The binder covers a largely hydrophobic surface on its target, a conserved protein from Sulfolobaceae. Helices rich in leucine, isoleucine and phenylalanine form most of it, bordered by loops and strands bearing aromatic and polar side chains.

Target sequence: MKLEEEILKFLKDMSAKEEELEFLIINLFRPQLENKGIKLGKIRREYMVDDVGVLQVGYVLPIIYYEEGDKLYLFVSKNFADYGAIEQLLIREKLLSGKFNKPILRFLVAFTIPKKYYELASKMGITVIAQNIIE

Starting design, a 74-residue minibinder: DREEEITRLAAELLSKVKTGTGTRLELKEIIVRLAHLTSPMGKDVENLLFADDEDFDEDQKIMVGVMFVFSQLL

Predicted structure:
């Protein structure tokens, strides 16, 4: 119990670094992504400006994506994915769609995801790649 | 037993990362052992930490490994 509380505190303190590690987390799931036809060496991480006003004009979002042929592949990764991860993916999708005129396939990569959010994302057409699906 | 080993390794890893002690190899070995004890992705974590991949910083790999194994314990 005390150890688990210290671990949780450490993970919360590390949340500020989760954005810079997001791409590496996606790489950890490389075999699962490659089974979907995605080449990790072509995945880009770019900061894009919200010039459409999805949140606020001038707001900057990190976009992790892969472009192949006439399609874009958009990624969000989380240690623990909840509803906020789905929202982040949808917001990033809206920004990305303003920059490119191509269909976007959406991927949520997670170490852990509650079953209800796994099911919600799946219903929305989001491909979820997760190690642990919990109740 | 297995639960005791997980607890011991997690406490050791937490202490080392909080205090900045331990070599990269020591941290990687603890992380890999914890990953194998707590997840079927143990080999994937091992490959991440020991891959000859110039695109990623070694300390970033260790950090992702730490986050992975700690997330399995919650």
């Amino acid at each position: 119990m005390k150890l688990e509380e210290e671990i949780l505190k450490f993970l919360k303190d590390m949340s500020a670094k989760e954005e810079e590690l997001e791409f590496l987390i996606i790489n950890l799931f490389r075999p699962q992504l490659e089974n979907k036809g995605i080449k990790l060496g072509k995945i880009r991480r770019e900061y894009m400006v919200d010039d459409v006003g999805v949140l606020q004009v001038g707001y900057v979002l990190p976009i992790i994506y892969y472009e192949e042929g006439d399609k874009l592949y958009l990624f969000v990764s989380k240690n623990f994915a909840d509803y906020g991860a789905i929202e982040q993916l949808l917001i990033r999708e809206k920004l990305l769609s303003g920059k490119f005129n191509k269909p976007i396939l959406r991927f949520l990569v997670a170490f852990t995801i509650p079953k209800k959010y796994y099911e919600l994302a799946s219903k929305m057409g989001i491909t979820v790649i997760a190690q642990n699906i919990i109740e | 037993d297995r639960e005791e080993e997980i607890t011991r390794l997690a406490a050791e890893l937490l202490s080392k990362v909080k205090t900045g002690t331990g070599t990269r190899l020591e941290l990687k070995e603890i992380i890999v052992r914890l990953a194998h004890l707590t997840s079927p992705m143990g080999k994937d974590v091992e490959n991440l930490l020991f891959a000859d991949d110039e695109d990623f910083d070694e300390d970033q790999k260790i950090m992702v490994g730490v986050m992975f194994v700690f997330s399995q314990l919650l």

All structures and changes in binding described here are computed predictions rather than measurements. Each candidate is built on, and compared with, the best design so far. Swaps are always in the binder, and other residues are the target's unless marked as the binder's.

## Candidate 1

What happens when phenylalanine 56, in a loop, becomes leucine?

Result: The prediction is about level. The ring rests against Phe23, Leu24 and Asn27, whereas leucine only grazes the first two. New polar contacts elsewhere may compensate.

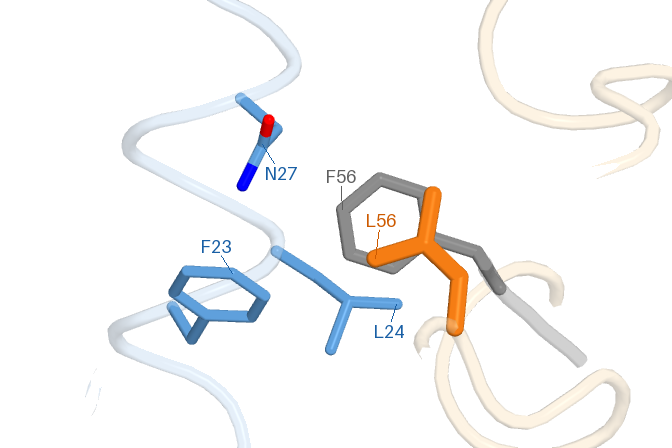
Phenylalanine 56 (gray) to leucine (orange), with target Phe23, Leu24 and Asn27 in blue. The close-ups each come from a single predicted structure, whose polar contacts are dashed; a bond that most other predictions lack is treated as absent in the text.

## Candidate 2

How does methionine 41 to threonine, also in a loop, fare?

Result: It ranks about the same. Methionine lies against Leu28, Phe29 and Gln131, while threonine only brushes Gln32 and Gln131, suggesting that methionine's packing is dispensable.

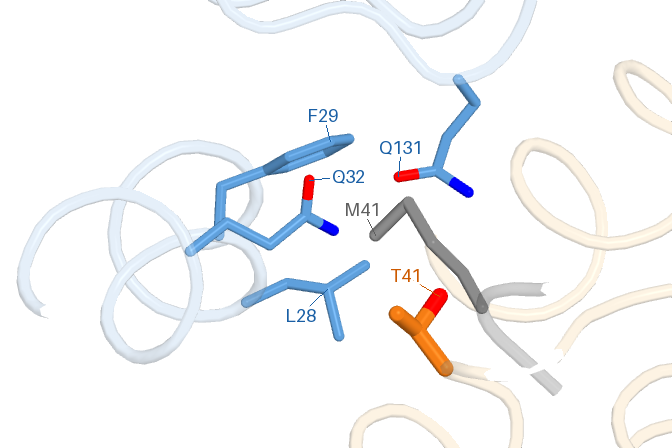
Methionine 41 to threonine, beside target Leu28, Phe29, Gln32 and Gln131.

## Candidate 3

What about valine 64 to tryptophan with leucine 73 to tyrosine, both in helix 4?

Result: The pair comes out far behind in the prediction. Valine fits against Leu21, Leu24 and Ile25. Tryptophan keeps Ile25 but shifts to Leu28, Asn79 and Phe111, and binder Gln60 and Met63 lose Leu21. Tyrosine adds Leu3 and Glu4 to leucine's Ile7 contact. Crowding is plausible, though neither swap is isolated.

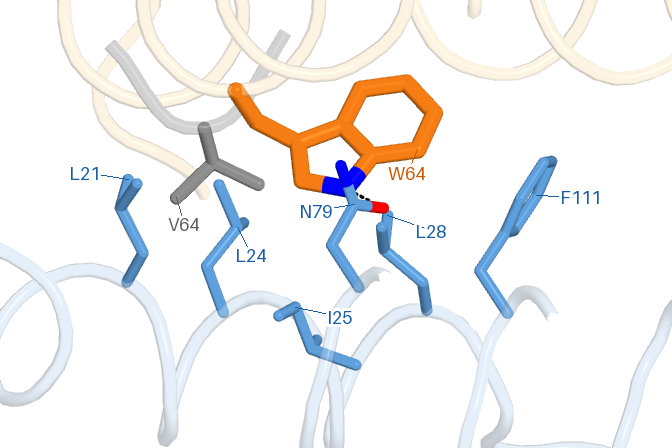
Valine 64 to tryptophan, among target Leu21, Ile25, Asn79 and Phe111.

## Candidate 4

How do two loop swaps, methionine 41 to tyrosine and leucine 74 to tryptophan, rank?

Result: They rank worse. Tyrosine trades methionine's partners for Gln32, and tryptophan keeps leucine's Leu8 and Leu11, so the added bulk finds no new hydrophobic partner.

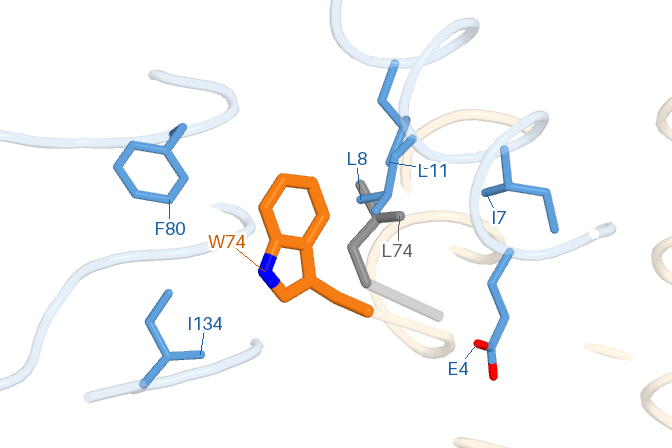
Leucine 74 to tryptophan, near target Leu8 and Leu11.

## Candidate 5

What if alanine 11 to leucine, in helix 1, accompanies methionine 41 to tryptophan?

Result: This candidate falls behind in the prediction. Leucine meets Leu3 as alanine does, while tryptophan leaves methionine's patch for Gln32. A large ring may fit poorly there.

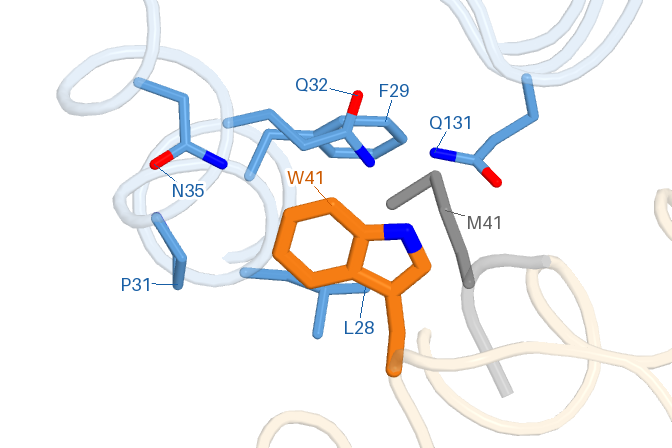
Methionine 41 to tryptophan, beside target Leu28, Phe29 and Gln32.

## Candidate 6

What follows from phenylalanine 56 to valine plus phenylalanine 70 to isoleucine, in helix 4?

Result: The design ranks worse. Valine retains only Leu24. Isoleucine keeps Ile7, Phe10 and Leu11, but may cover them less fully than a ring.

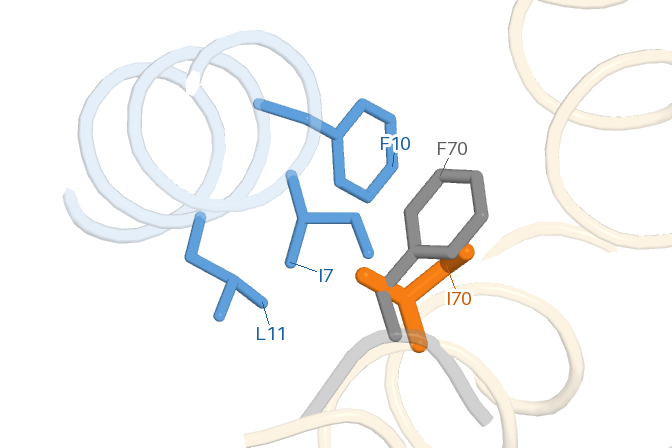
Phenylalanine 70 to isoleucine, against target Ile7, Phe10 and Leu11.

## Candidate 7

How about aspartate 44 to proline in helix 3, with methionine 67 to tyrosine in helix 4?

Result: Together they rank far worse. Position 44 skims Leu28 either way. Tyrosine adds Met14, Leu21 and Phe111 to methionine's Leu11 and Asn79, but binder Met63 and Val66 lose contacts. The ring may displace its neighbours, or proline may strain its helix.

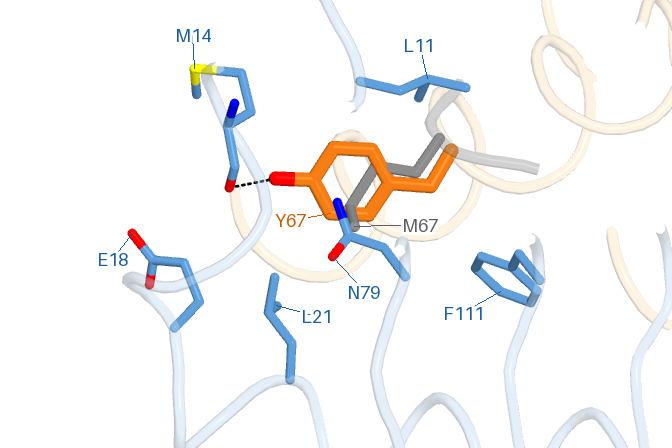
Methionine 67 to tyrosine, among target Leu11, Met14, Leu21 and Asn79.

## Candidate 8

Does methionine 41 to leucine change anything?

Result: It comes out behind in the prediction. Leucine loses Phe29 and scarcely reaches Leu28, Gln32 and Gln131. Threonine also gives up packing without penalty, so the contacts don't explain this.

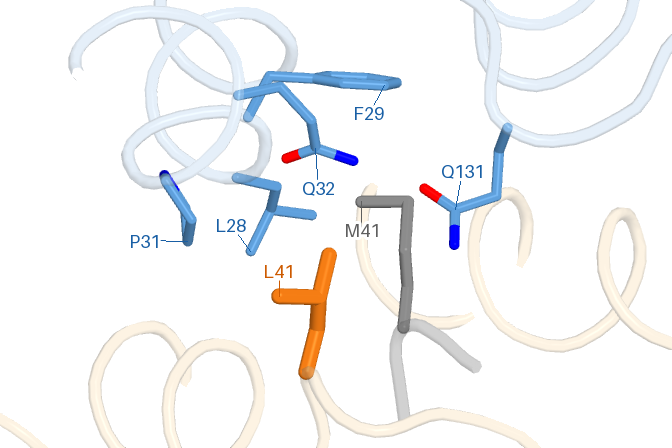
Methionine 41 to leucine, near target Leu28, Phe29 and Gln131.

## Candidate 9

What does phenylalanine 68 to tyrosine do in helix 4?

Result: It ranks worse. The ring keeps Leu28 and Phe111 and adds Gln131. Its hydroxyl gains no hydrogen bond to the target, and may be costly to bury.

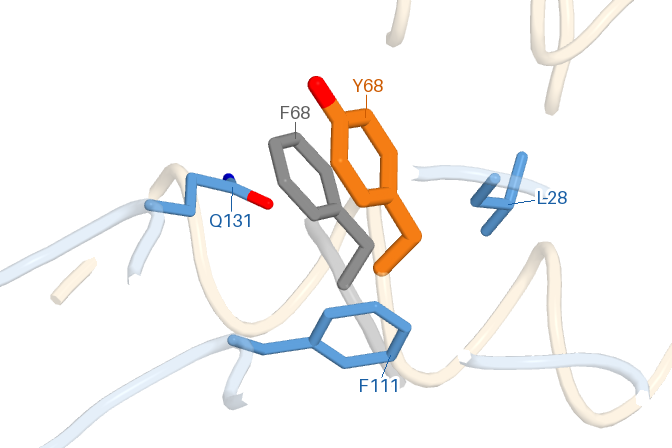
Phenylalanine 68 to tyrosine, with target Leu28, Phe111 and Gln131.

## Candidate 10

Where does methionine 41 to glutamate land?

Result: The ranking hardly moves. Glutamate exchanges methionine's contacts for Gln32, again suggesting that this position tolerates a polar side chain.

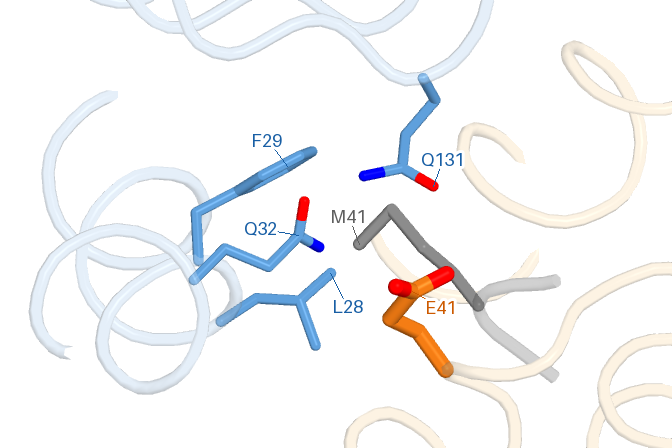
Methionine 41 to glutamate, beside target Leu28, Phe29 and Gln32.

## Candidate 11

What if helix 4 takes methionine 63 to tryptophan and phenylalanine 68 to isoleucine?

Result: The prediction puts this far behind, and the start remains the best design so far. Tryptophan keeps Met14 but trades Leu21 for Phe10 and Lys17, while isoleucine retains Leu28 and Phe111. Binder Val66 loses Phe10 and binder Met67 loses Leu11, so the helix may sit less snugly.

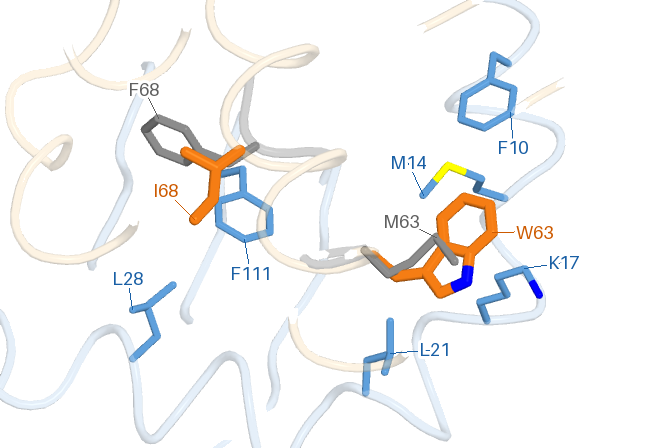
Methionine 63 to tryptophan and phenylalanine 68 to isoleucine, with target Phe10, Met14, Leu28 and Phe111.

## Candidate 12

How does leucine 48 to phenylalanine in helix 3 fare with glutamine 60 to aspartate in helix 4?

Result: The pair ranks better, and both swaps carry forward. Leucine touches only Leu28, whereas the broader ring also covers Leu24 and Asn27. Aspartate keeps glutamine's Leu21 contact. Wider packing is a plausible cause, but the two effects cannot be separated.

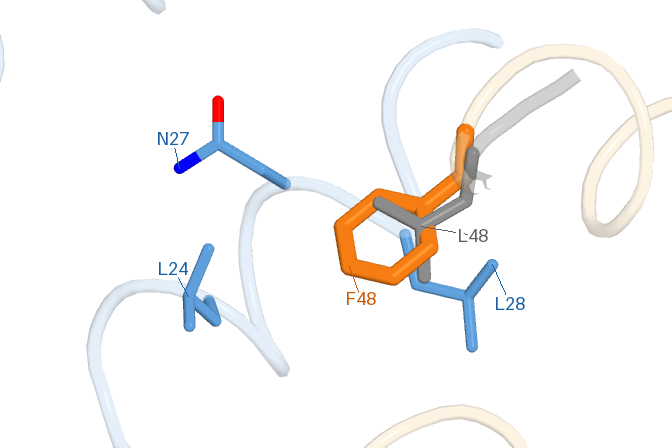
Leucine 48 to phenylalanine, against target Leu24, Asn27 and Leu28.

## Candidate 13

What comes of glutamine 72 to serine in helix 4?

Result: Serine comes out ahead in the prediction and is kept. The hydrogen bond moves from Asn132 to Gln131, which binder Ser39 and Met41 release, and binder Asp55 gains a salt bridge with Lys42. A shorter side chain may suit this polar edge.

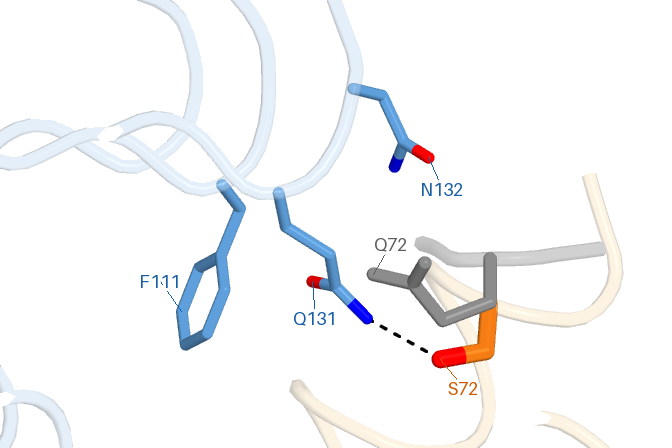
Glutamine 72 to serine, near target Phe111, Gln131 and Asn132.

## Candidate 14

On this updated design, what does phenylalanine 56 to leucine do?

Result: It ranks about level and is not kept. Leucine holds Phe23 and Leu24 but loses Asn27, apparently at little cost.

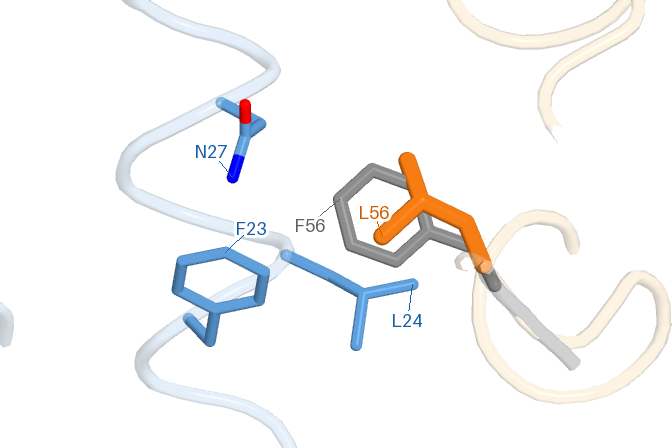
Phenylalanine 56 to leucine, beside target Phe23, Leu24 and Asn27.

## Candidate 15

What about alanine 11 to leucine with phenylalanine 56 to alanine?

Result: The prediction is essentially unchanged, and neither swap is kept. Position 11 still meets Leu3, while alanine at 56 merely brushes Leu24. The ring seems dispensable here, unless the other swap offsets its loss.

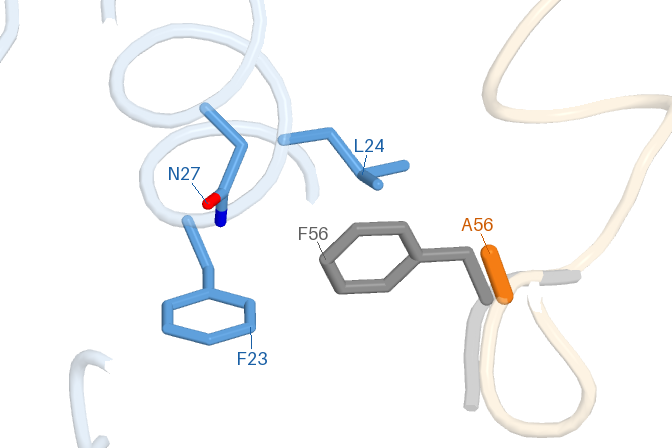
Phenylalanine 56 to alanine, near target Phe23, Leu24 and Asn27.

## Candidate 16

How does serine 71 to histidine, in helix 4, compare?

Result: Histidine ranks better and carries forward. Serine offers only a backbone hydrogen bond to Asn132. Histidine keeps it, nestles against Leu11, Asn79, Phe80 and Phe111, and hydrogen bonds to Asn79 and Thr112. Its polar ring probably suits this partly aromatic, partly polar pocket.

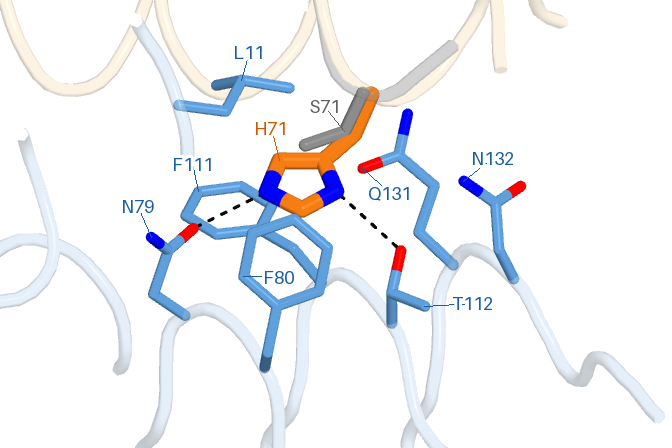
Serine 71 to histidine, among target Leu11, Asn79, Phe80, Phe111 and Thr112.

## Candidate 17

Does methionine 63 to valine matter?

Result: The two designs roughly tie, so methionine stays. It lies against Phe10 and Met14, whereas valine only skims Met14 and Leu21, suggesting that this packing contributes little.

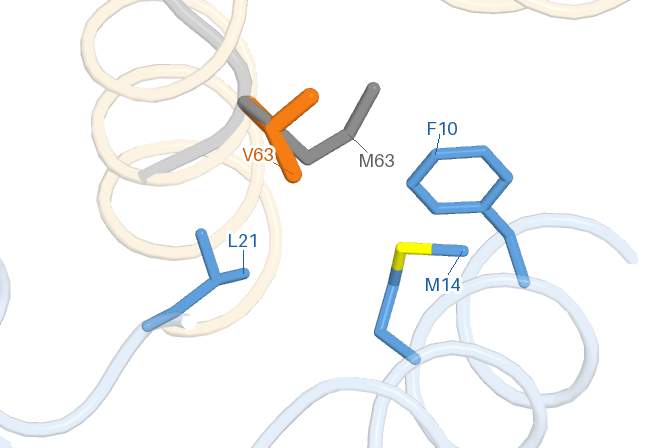
Methionine 63 to valine, with target Phe10, Met14 and Leu21.

## Candidate 18

What happens with leucine 14 to threonine in helix 1?

Result: The ranking holds about steady, and leucine stays. Threonine keeps Glu6 and trades Phe10 for Leu3. Other binder residues still cover Phe10, which may soften the loss.

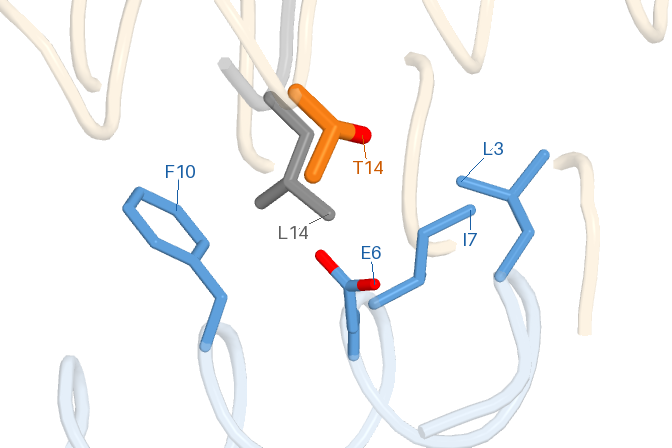
Leucine 14 to threonine, near target Leu3, Glu6 and Phe10.

## What the predictions favor

Candidate 16 is the best overall and ranks far better than the start, with a confidently modelled interface. It combines leucine 48 to phenylalanine, glutamine 60 to aspartate, serine 71 to histidine and glutamine 72 to serine.

Final sequence: DREEEITRLAAELLSKVKTGTGTRLELKEIIVRLAHLTSPMGKDVENFLFADDEDFDEDDKIMVGVMFVFHSLL

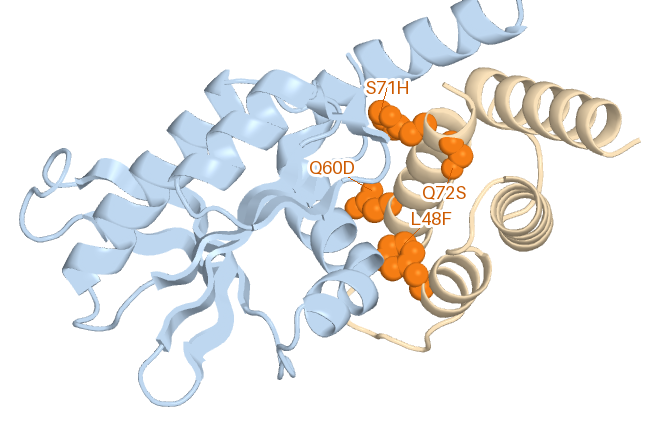
The final complex, with the target pale blue, the binder pale orange and the changed side chains as orange spheres.

Helix 4 carries most of the modelled interface, laying binder Val64, Met67, Phe68 and Phe70 across the hydrophobic surface. The predictions favor keeping these, with histidine at 71 to both pack and hydrogen bond, and a small polar serine at 72. They also favor phenylalanine at 48 together with aspartate at 60, although that aspartate sits near the like charge of target Glu20.

Binder positions 14, 56 and 63 tolerate some smaller side chains, and 41 accepts threonine or glutamate. The predictions disfavor leucine at 41 and tyrosine at 68. On the weaker evidence of paired swaps, they also favor avoiding large rings at 41, 63, 64 and 67, isoleucine at 68 or 70, and proline in helix 3.